Student: Our target is an Agenet domain-containing protein from fabids, a group of flowering plants, and the sequence may be just one domain of it. The binder is a nanobody. Here are the two starting sequences.
Target sequence: MRFLKNQKVEVCSKEEGFAGSFYEATILNPLYINGNEVFYKVEYKNLLEENETEPLVENVPQNEIRPLPPPLSNESGFSVNELVDVFANDGWWFGRITGKRGSYFSVYFPTTCDHIEYHVSLLRPHQDWVEQKWISYK
Starting nanobody sequence: QVQLQESGGGLVQPGGSLRLSCAASGSTSSINAMGWYRQAPGKQREPVAISYFLAIPTYAEPVKGRFTISRDNAQNKVYLQMNSLKPEDTAVYYCWLRKIGGRYESWGQGTQVTVSS

Modelled complex:
Amino acid sequence: MRFLKNQKVEVCSKEEGFAGSFYEATILNPLYINGNEVFYKVEYKNLLEENETEPLVENVPQNEIRPLPPPLSNESGFSVNELVDVFANDGWWFGRITGKRGSYFSVYFPTTCDHIEYHVSLLRPHQDWVEQKWISYK
Amino acid sequence: QVQLQESGGGLVQPGGSLRLSCAASGSTSSINAMGWYRQAPGKQREPVAISYFLAIPTYAEPVKGRFTISRDNAQNKVYLQMNSLKPEDTAVYYCWLRKIGGRYESWGQGTQVTVSS
Repeated sequence: MRFLKNQKVEVCSKEEGFAGSFYEATILNPLYINGNEVFYKVEYKNLLEENETEPLVENVPQNEIRPLPPPLSNESGFSVNELVDVFANDGWWFGRITGKRGSYFSVYFPTTCDHIEYHVSLLRPHQDWVEQKWISYK
Repeated sequence: QVQLQESGGGLVQPGGSLRLSCAASGSTSSINAMGWYRQAPGKQREPVAISYFLAIPTYAEPVKGRFTISRDNAQNKVYLQMNSLKPEDTAVYYCWLRKIGGRYESWGQGTQVTVSS
């Protein structure tokens, strides 16, 4: 699959410590390396360059990029055991709801085995991009 | 443009303990990893312990069970508790961090740890 200029995407880094994270970005242009490897120059939505005044731009391999997930309604709220992404540290982080207290939800993160409470405004339904198909769990 | 300042190094006898501290200041947004590397004389700098935003810490094999990394998120500090110290732990210990995305990392100036009888 190829991404188009100005397409909104998410970077799913394979670097250690980033498992389950999704960072929103925009495609600037494709780059071809050694004839066969495809990279894309991306501009991040929420990350800044070292100077803290310009959006971060970097080249990312195609296999660390997915399309922006289609919007899913959360008007019915979230249920215990539902898979979610939490907006934290300028990106989305995969977890599972384990409790609710008013407008706040306890979220379990398999990468740390910790539970953390987040306001519902920081949650979205989790989706996976597998073999060019969206998988929804909601 | 993150500055890192280490403290807590010194001379200690084998079997002793030290606690290193590192304070981050400046542009501290979007930090994924903070931790410690060390460099002994004549050797390459090597990772010791790394704390991640949402992953369990990692430790080098020689320090597992003896060293513990911890963080104070409110003060942007990371600590290394070093117990059961051995002469082979003698090195300059560097605080290190890595931001999300890019290849941005920052290094402290280092603090000497000497384990000697």
What does the site look like?

Tutor: It mixes greasy and acidic surface. The target offers F18, Y23, L47, A88, W93 and F109 for packing, ringed by acids such as E15, E16, E50, E52, E58 and D90. All three nanobody loops reach it: CDR1 near N89 and D90, CDR2 over W93 and F109, CDR3 between F18 and the glutamates. Residue numbers simply count along each chain, so they aren't a standard antibody scheme. Structures and outcomes here are all computed, so take any statement about binding as a model's prediction, not a laboratory finding.

Student: The starting design is the current lead, then. With Y to L at position 52 in CDR2 and Y to P at position 104 in CDR3, is predicted binding tightened or loosened?

Tutor: Loosened, and by a large margin, according to the model. Y52 lies against the target's E16 and G17, while L52 keeps only E16. P104 still touches the target's E50, as Y104 did. Losing tyrosine's broad ring at 52 may hurt, but the two edits come together, so the blame can't be divided. The lead is unchanged.

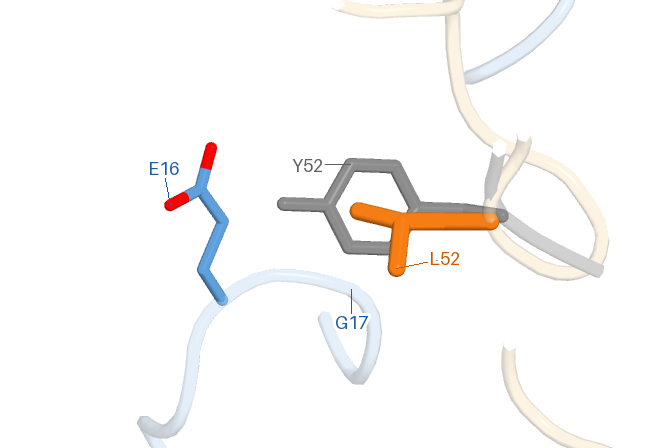
The Y to L edit at position 52, old side chain gray and new one orange, with target residues E16 and G17 in blue. Here and below, any dashes link polar atoms that lie close in one sampled model; only those that persist from model to model count as bonds in the text.

Student: Next, K to R at position 99 and G to R at position 101, both in CDR3. Where is this variant predicted to stand relative to the current lead?

Tutor: Behind it. That is surprising on contacts gained: R99 forms a salt bridge with the target's E52, and R101 forms others with E15 and E58, where K99 and G101 make only slight contact. But L54 loses its packing on the target's T112, and G102 its backbone hydrogen bond to E58. Perhaps two bulky arginines disturb their neighbours. Neither edit is kept.

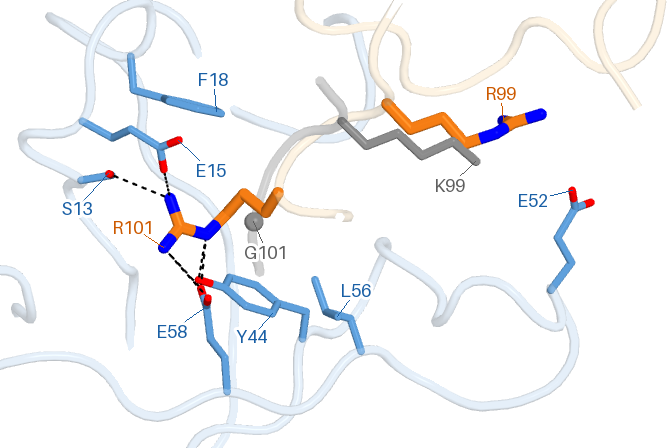
The K to R edit at position 99 and the G to R edit at position 101, with target residues S13, E15, F18, Y44, E52, L56 and E58.

Student: Does L to H at position 54 with A to S at position 55, both in CDR2, compromise predicted recognition of the target?

Tutor: Yes, recognition is expected to suffer. L54 packs on the target's W93, F109 and T112, and its backbone hydrogen-bonds to T111. H54 keeps all of that except T112, and S55 now packs on G17. Histidine is more polar than leucine, which may suit this greasy patch less, though S55 could share the blame. The lead stands.

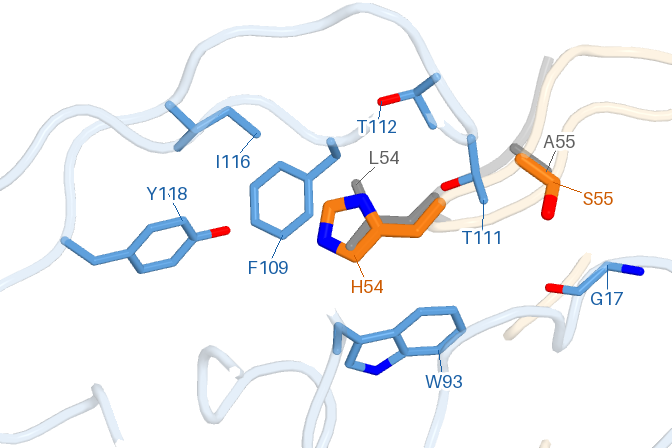
The L to H edit at position 54 and the A to S edit at position 55, near target residues G17, W93, F109, T111, T112, I116 and Y118.

Student: What about S to T at position 30 in CDR1 and L to I at position 54? Does the pair cost us anything in predicted binding?

Tutor: Yes, some binding is lost in the prediction. S30 hydrogen-bonds to the target's D90; T30 instead packs on L47 and D90, with a backbone hydrogen bond to N89. I54 still packs on W93, F109 and T112 but loses the backbone hydrogen bond to T111, and Y52 lets go of E16. Those losses may outweigh the gains, but we can't say which edit matters more. Neither carries forward.

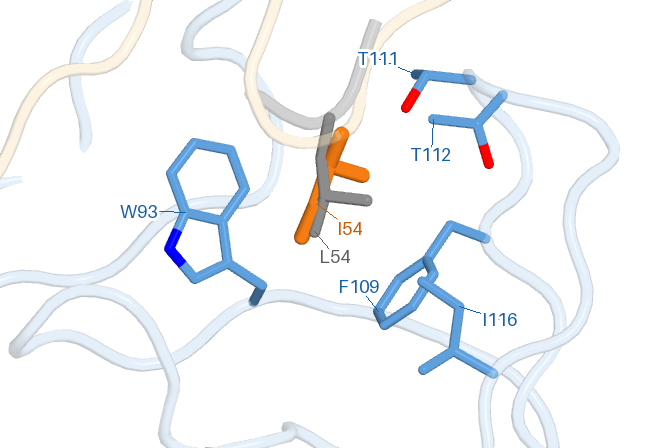
The L to I edit at position 54, beside target residues W93, F109, T111, T112 and I116.

Student: Following I to V at position 56 in CDR2, how does the binder compare with the current lead in predicted binding?

Tutor: It binds comparably, the model suggests. I56 packs on the target's T112 and pairs backbone to backbone with T111, whereas V56 only grazes both. The contacts would lead you to expect a loss, so they don't explain this result. Valine is at least similar in character, just smaller. The lead keeps I56.

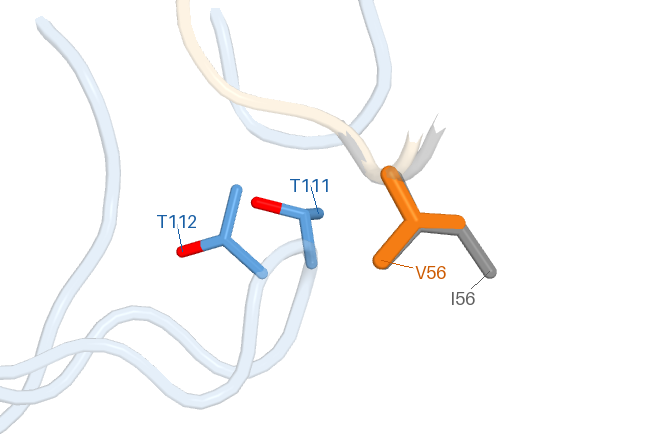
The I to V edit at position 56, with target residues T111 and T112.

Student: With N to T at position 32 in CDR1 and Y to N at position 104 in CDR3, is predicted binding tightened or loosened?

Tutor: Loosened, again by a large margin in the model. N32 packs on the target's F18 and Y104 on its E50. The model can't place either replacement with any certainty, so there are no new contacts to trust. Both new side chains are smaller, which may leave those surfaces less covered. The edits aren't separated, and the lead stays put.

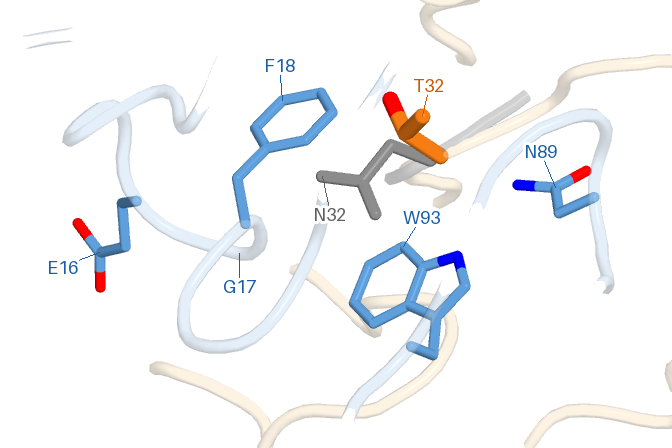
The N to T edit at position 32, near target residues E16, G17, F18, N89 and W93.

Student: Now a single edit, R to G at position 98 in CDR3. Where is it predicted to stand relative to the current lead?

Tutor: Behind it. R98 makes a salt bridge with the target's E15, and G98 has no lasting contact with the target at all. Glycine has no side chain to offer, so the likely cause is the loss of a positive charge facing an acidic surface. R98 remains in the lead.

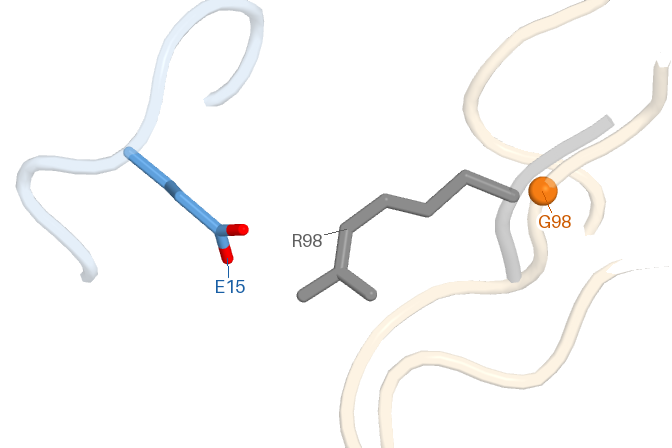
The R to G edit at position 98, with target residue E15.

Student: Does Y to K at position 52 compromise predicted recognition?

Tutor: Yes, recognition is predicted to weaken. Y52 packs on the target's E16 and G17; K52 swaps that for a side-chain hydrogen bond to the backbone of E16. You might expect a positive charge to do well beside a glutamate, yet the tyrosine's ring seems worth more here. This edit is tested alone, so it is clearer evidence for Y52 than the earlier pair. The lead keeps its tyrosine.

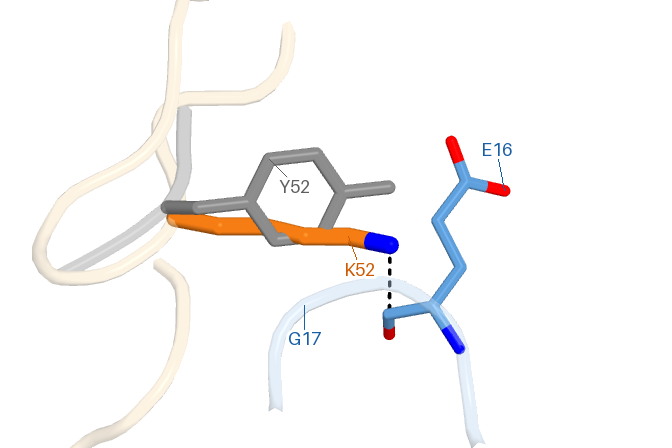
The Y to K edit at position 52, with target residues E16 and G17.

Student: Does I to F at position 100 in CDR3 cost us anything in predicted binding?

Tutor: Yes, binding is expected to drop. F100 packs on the same target residues as I100: F18, Y23 and L47. The losses are elsewhere: L54 leaves T112, while I56 and G102 lose their backbone hydrogen bonds to T111 and E58. The larger phenylalanine may be pushing the surrounding loops out of place. I100 stays.

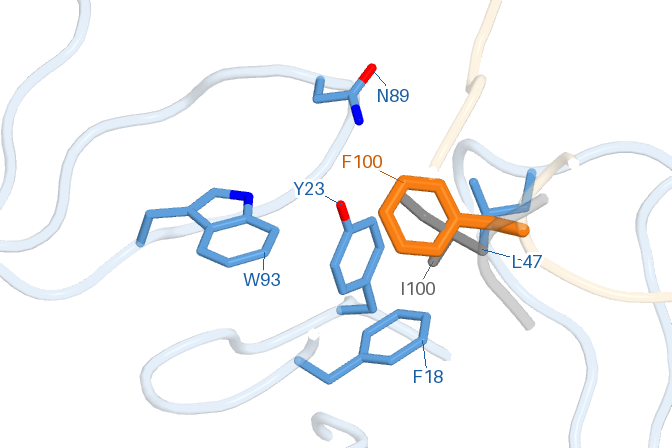
The I to F edit at position 100, among target residues F18, Y23, L47, N89 and W93.

Student: Following S to Y at position 27 in CDR1, how does the binder compare with the current lead?

Tutor: Comparably, in the model's view. S27 packs lightly on the target's E52, and Y27 makes no lasting contact. Losing that touch seems to matter little, so this looks like a tolerant edge of the interface. With no gain, the lead is unchanged.

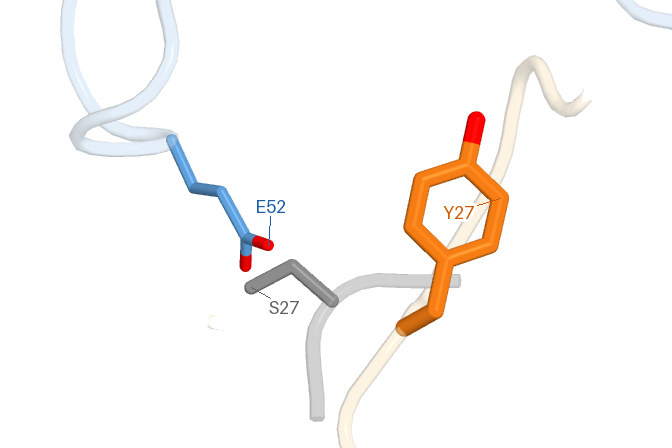
The S to Y edit at position 27, with target residue E52.

Student: With S to Q at position 29 in CDR1 and I to N at position 100 in CDR3, is predicted binding tightened or loosened?

Tutor: Seemingly neither. Q29 picks up a hydrogen bond to the target's E52, where S29 has no steady contact. N100 gives up F18 and Y23, keeps L47, and hydrogen-bonds to D90 and the backbone of N89. Polar gains may roughly offset the lost greasy packing, but the pair hides what each edit does. Neither is adopted.

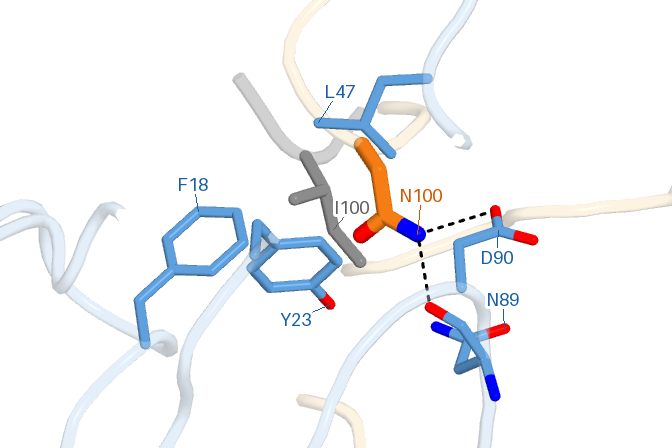
The I to N edit at position 100, with target residues F18, Y23, L47, N89 and D90.

Student: Then L to M at position 54 in CDR2 and G to R at position 102 in CDR3. Where is this variant predicted to stand?

Tutor: Ahead of the current lead, so both edits carry forward. M54 keeps every contact of L54: packing on W93, F109 and T112, and the backbone hydrogen bond to T111. R102 keeps the backbone hydrogen bond to the target's E58 and adds packing on that residue. A positive side chain beside an acid is a plausible help, but this result alone can't split the credit.

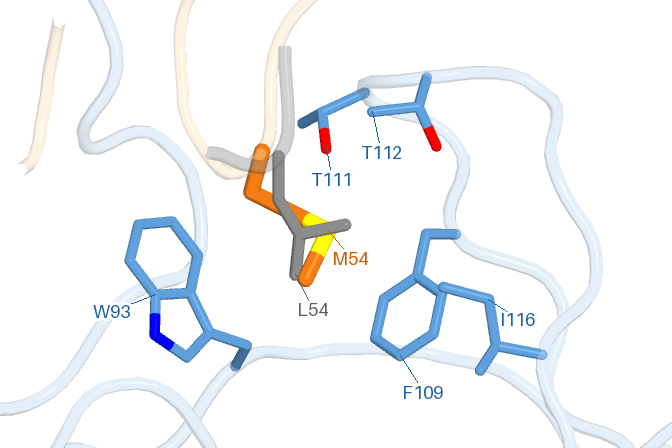
The L to M edit at position 54, with target residues W93, F109, T111, T112 and I116.

Student: So M54 and R102 are now in the lead. Does T to L at position 58 in CDR2 compromise predicted recognition?

Tutor: Yes, it is predicted to be compromised. Neither T58 nor L58 does more than graze the target's E16, and the one listed loss is S27's hydrogen bond to E52. A greasy side chain may sit poorly near a glutamate, though the contacts explain little. T58 stays.

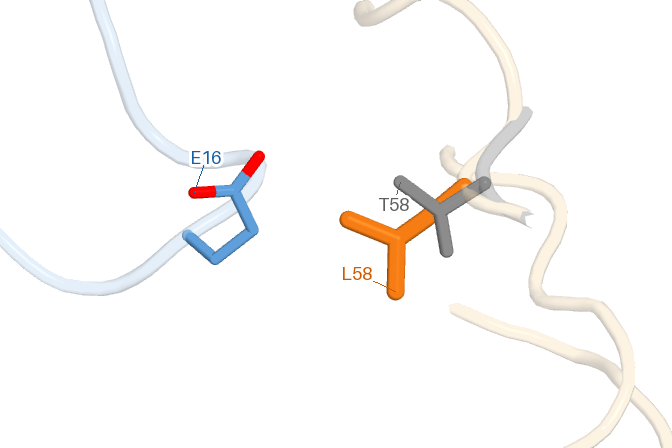
The T to L edit at position 58, with target residue E16.

Student: Does M to L at position 54, keeping R102, cost us anything in predicted binding?

Tutor: Yes, binding is lost, by the model's estimate. L54 shows the same contacts as M54, so they don't tell us why. The comparison is still useful: with R102 in place, methionine is favored over leucine, so M54 appears to contribute to the earlier gain. R102's own share remains untested. M54 stays in the lead.

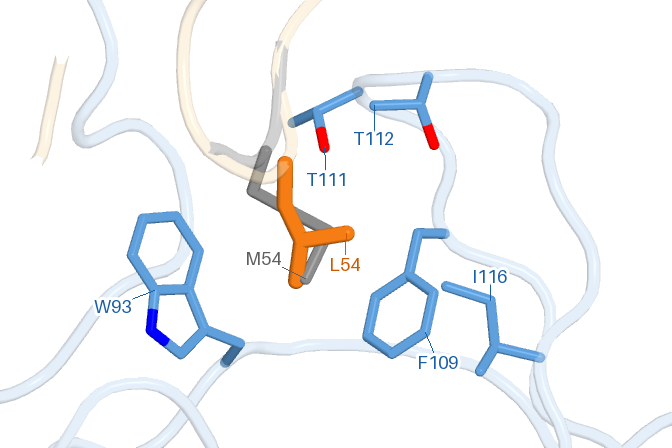
The M to L edit at position 54, with target residues W93, F109, T111, T112 and I116.

Student: Following S to Q at position 30 in CDR1 and F to W at position 53 in CDR2, how does the binder compare?

Tutor: Worse than the current lead, the model predicts. Q30 keeps the hydrogen bond to the target's D90, adds others to the backbone of N46 and L48, and packs on L47. W53 covers the same A88, N89 and W93 as F53. Y104 loses a hydrogen bond to E49. Extra bulk may be unwelcome at one or both positions, but the contacts don't settle it. Neither edit is kept.

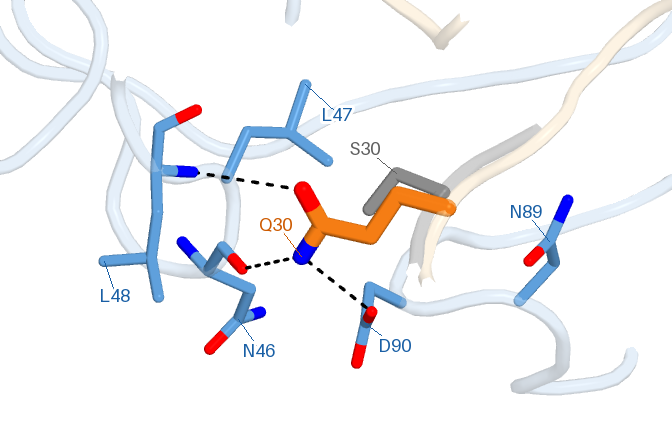
The S to Q edit at position 30, with target residues N46, L47, L48, N89 and D90.

Student: With T to K at position 58, is predicted binding tightened or loosened?

Tutor: Seemingly neither. K58 only grazes the target's E16, just as T58 does. R102 loses its packing on E58 and Y104 its hydrogen bond to E49, with no clear penalty. Lysine's charge may be easier to accommodate near E16 than leucine's greasy chain. The lead keeps T58.

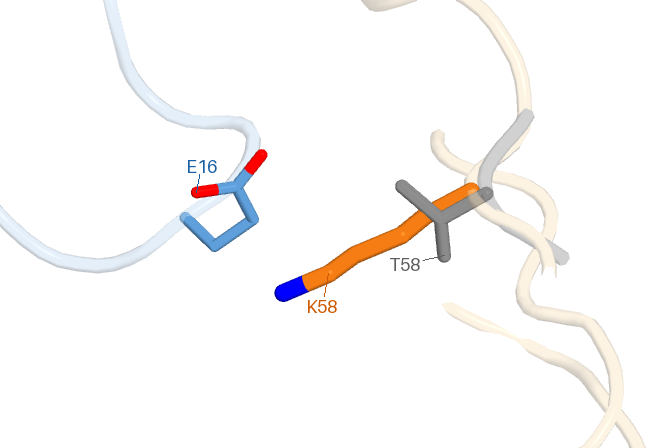
The T to K edit at position 58, with target residue E16.

Student: Where is the variant with I to N at position 31 in CDR1 and F to T at position 53 in CDR2 predicted to stand?

Tutor: Far behind the current lead. F53 packs on the target's A88, N89 and W93, while T53 only grazes N89. N31 still reaches N89, now through its side chain. S30, N32 and M54 also lose contacts, with D90, F18 and T112 respectively. Losing an aromatic ring beside W93 is a likely contributor, though N31 may share the blame. Both edits are dropped.

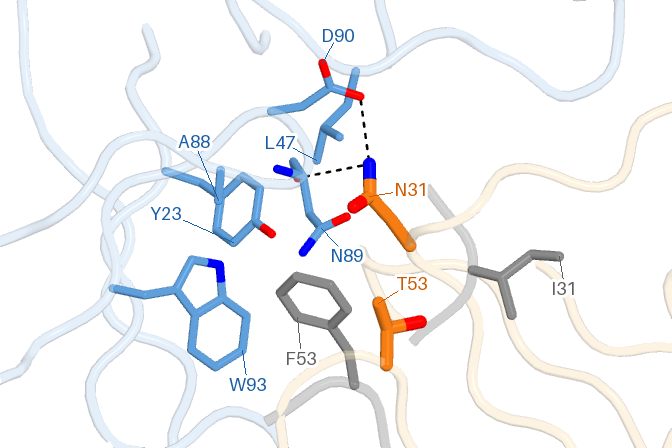
The I to N edit at position 31 and the F to T edit at position 53, with target residues Y23, L47, A88, N89, D90 and W93.

Student: Does I to P at position 100 in CDR3 compromise predicted recognition?

Tutor: No, recognition is predicted to improve, and P100 joins the lead. It packs on the same F18, Y23 and L47 as I100, and R98 now packs on F18 as well. Proline is compact, nonpolar and rigid, so it may hold the loop steady while still covering the greasy patch.

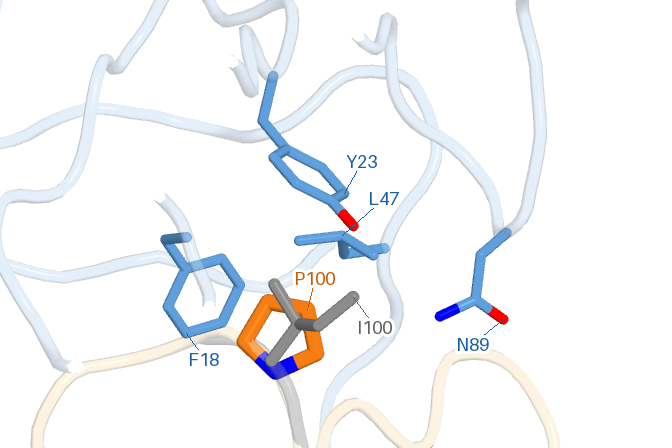
The I to P edit at position 100, with target residues F18, Y23, L47 and N89.

Student: Which design comes out best overall, and how far has it moved?

Tutor: The one carrying M54, P100 and R102, predicted to be far better than the starting design.
Final nanobody sequence: QVQLQESGGGLVQPGGSLRLSCAASGSTSSINAMGWYRQAPGKQREPVAISYFMAIPTYAEPVKGRFTISRDNAQNKVYLQMNSLKPEDTAVYYCWLRKPGRRYESWGQGTQVTVSS
In its modelled complex, R102 forms a salt bridge with the target's E64 and packs on P61, K99 forms one with E52, and R98 hydrogen-bonds to the backbone of E16.

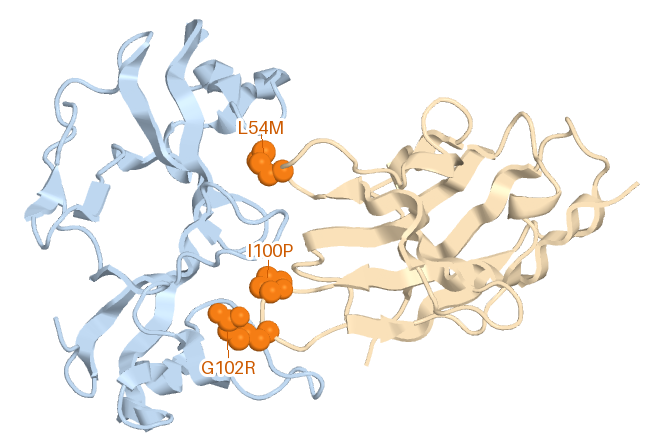
The whole final complex, target pale blue and nanobody pale orange, with side chains that differ from the start as orange spheres.

Student: So what does this target want from a binder?

Tutor: The predictions favor greasy side chains at the center and positive ones facing the acids. In CDR2, keep an aromatic at 52 against E16 and G17: lysine alone does worse there. F53 looks best against A88, N89 and W93, though its replacements were only tried in pairs. At 54, methionine is favored over leucine, while histidine and isoleucine fared poorly in pairs.

In CDR3, position 100 wants something compact and nonpolar against F18, Y23 and L47. Proline is favored over isoleucine, phenylalanine looks too big, and asparagine merely held level alongside another edit. Keep the arginine at 98. An arginine at 102 is promising among E58 and E64, but its effect was never isolated.

Positions 32 and 104 deserve caution, since changing them together was costly. Positions 27 and 56 look forgiving, and 58 accepts lysine but not leucine. Avoid bulk that disturbs neighbouring loops, and don't assume that more salt bridges mean better binding: arginines at 99 and 101 added several, and the prediction still got worse.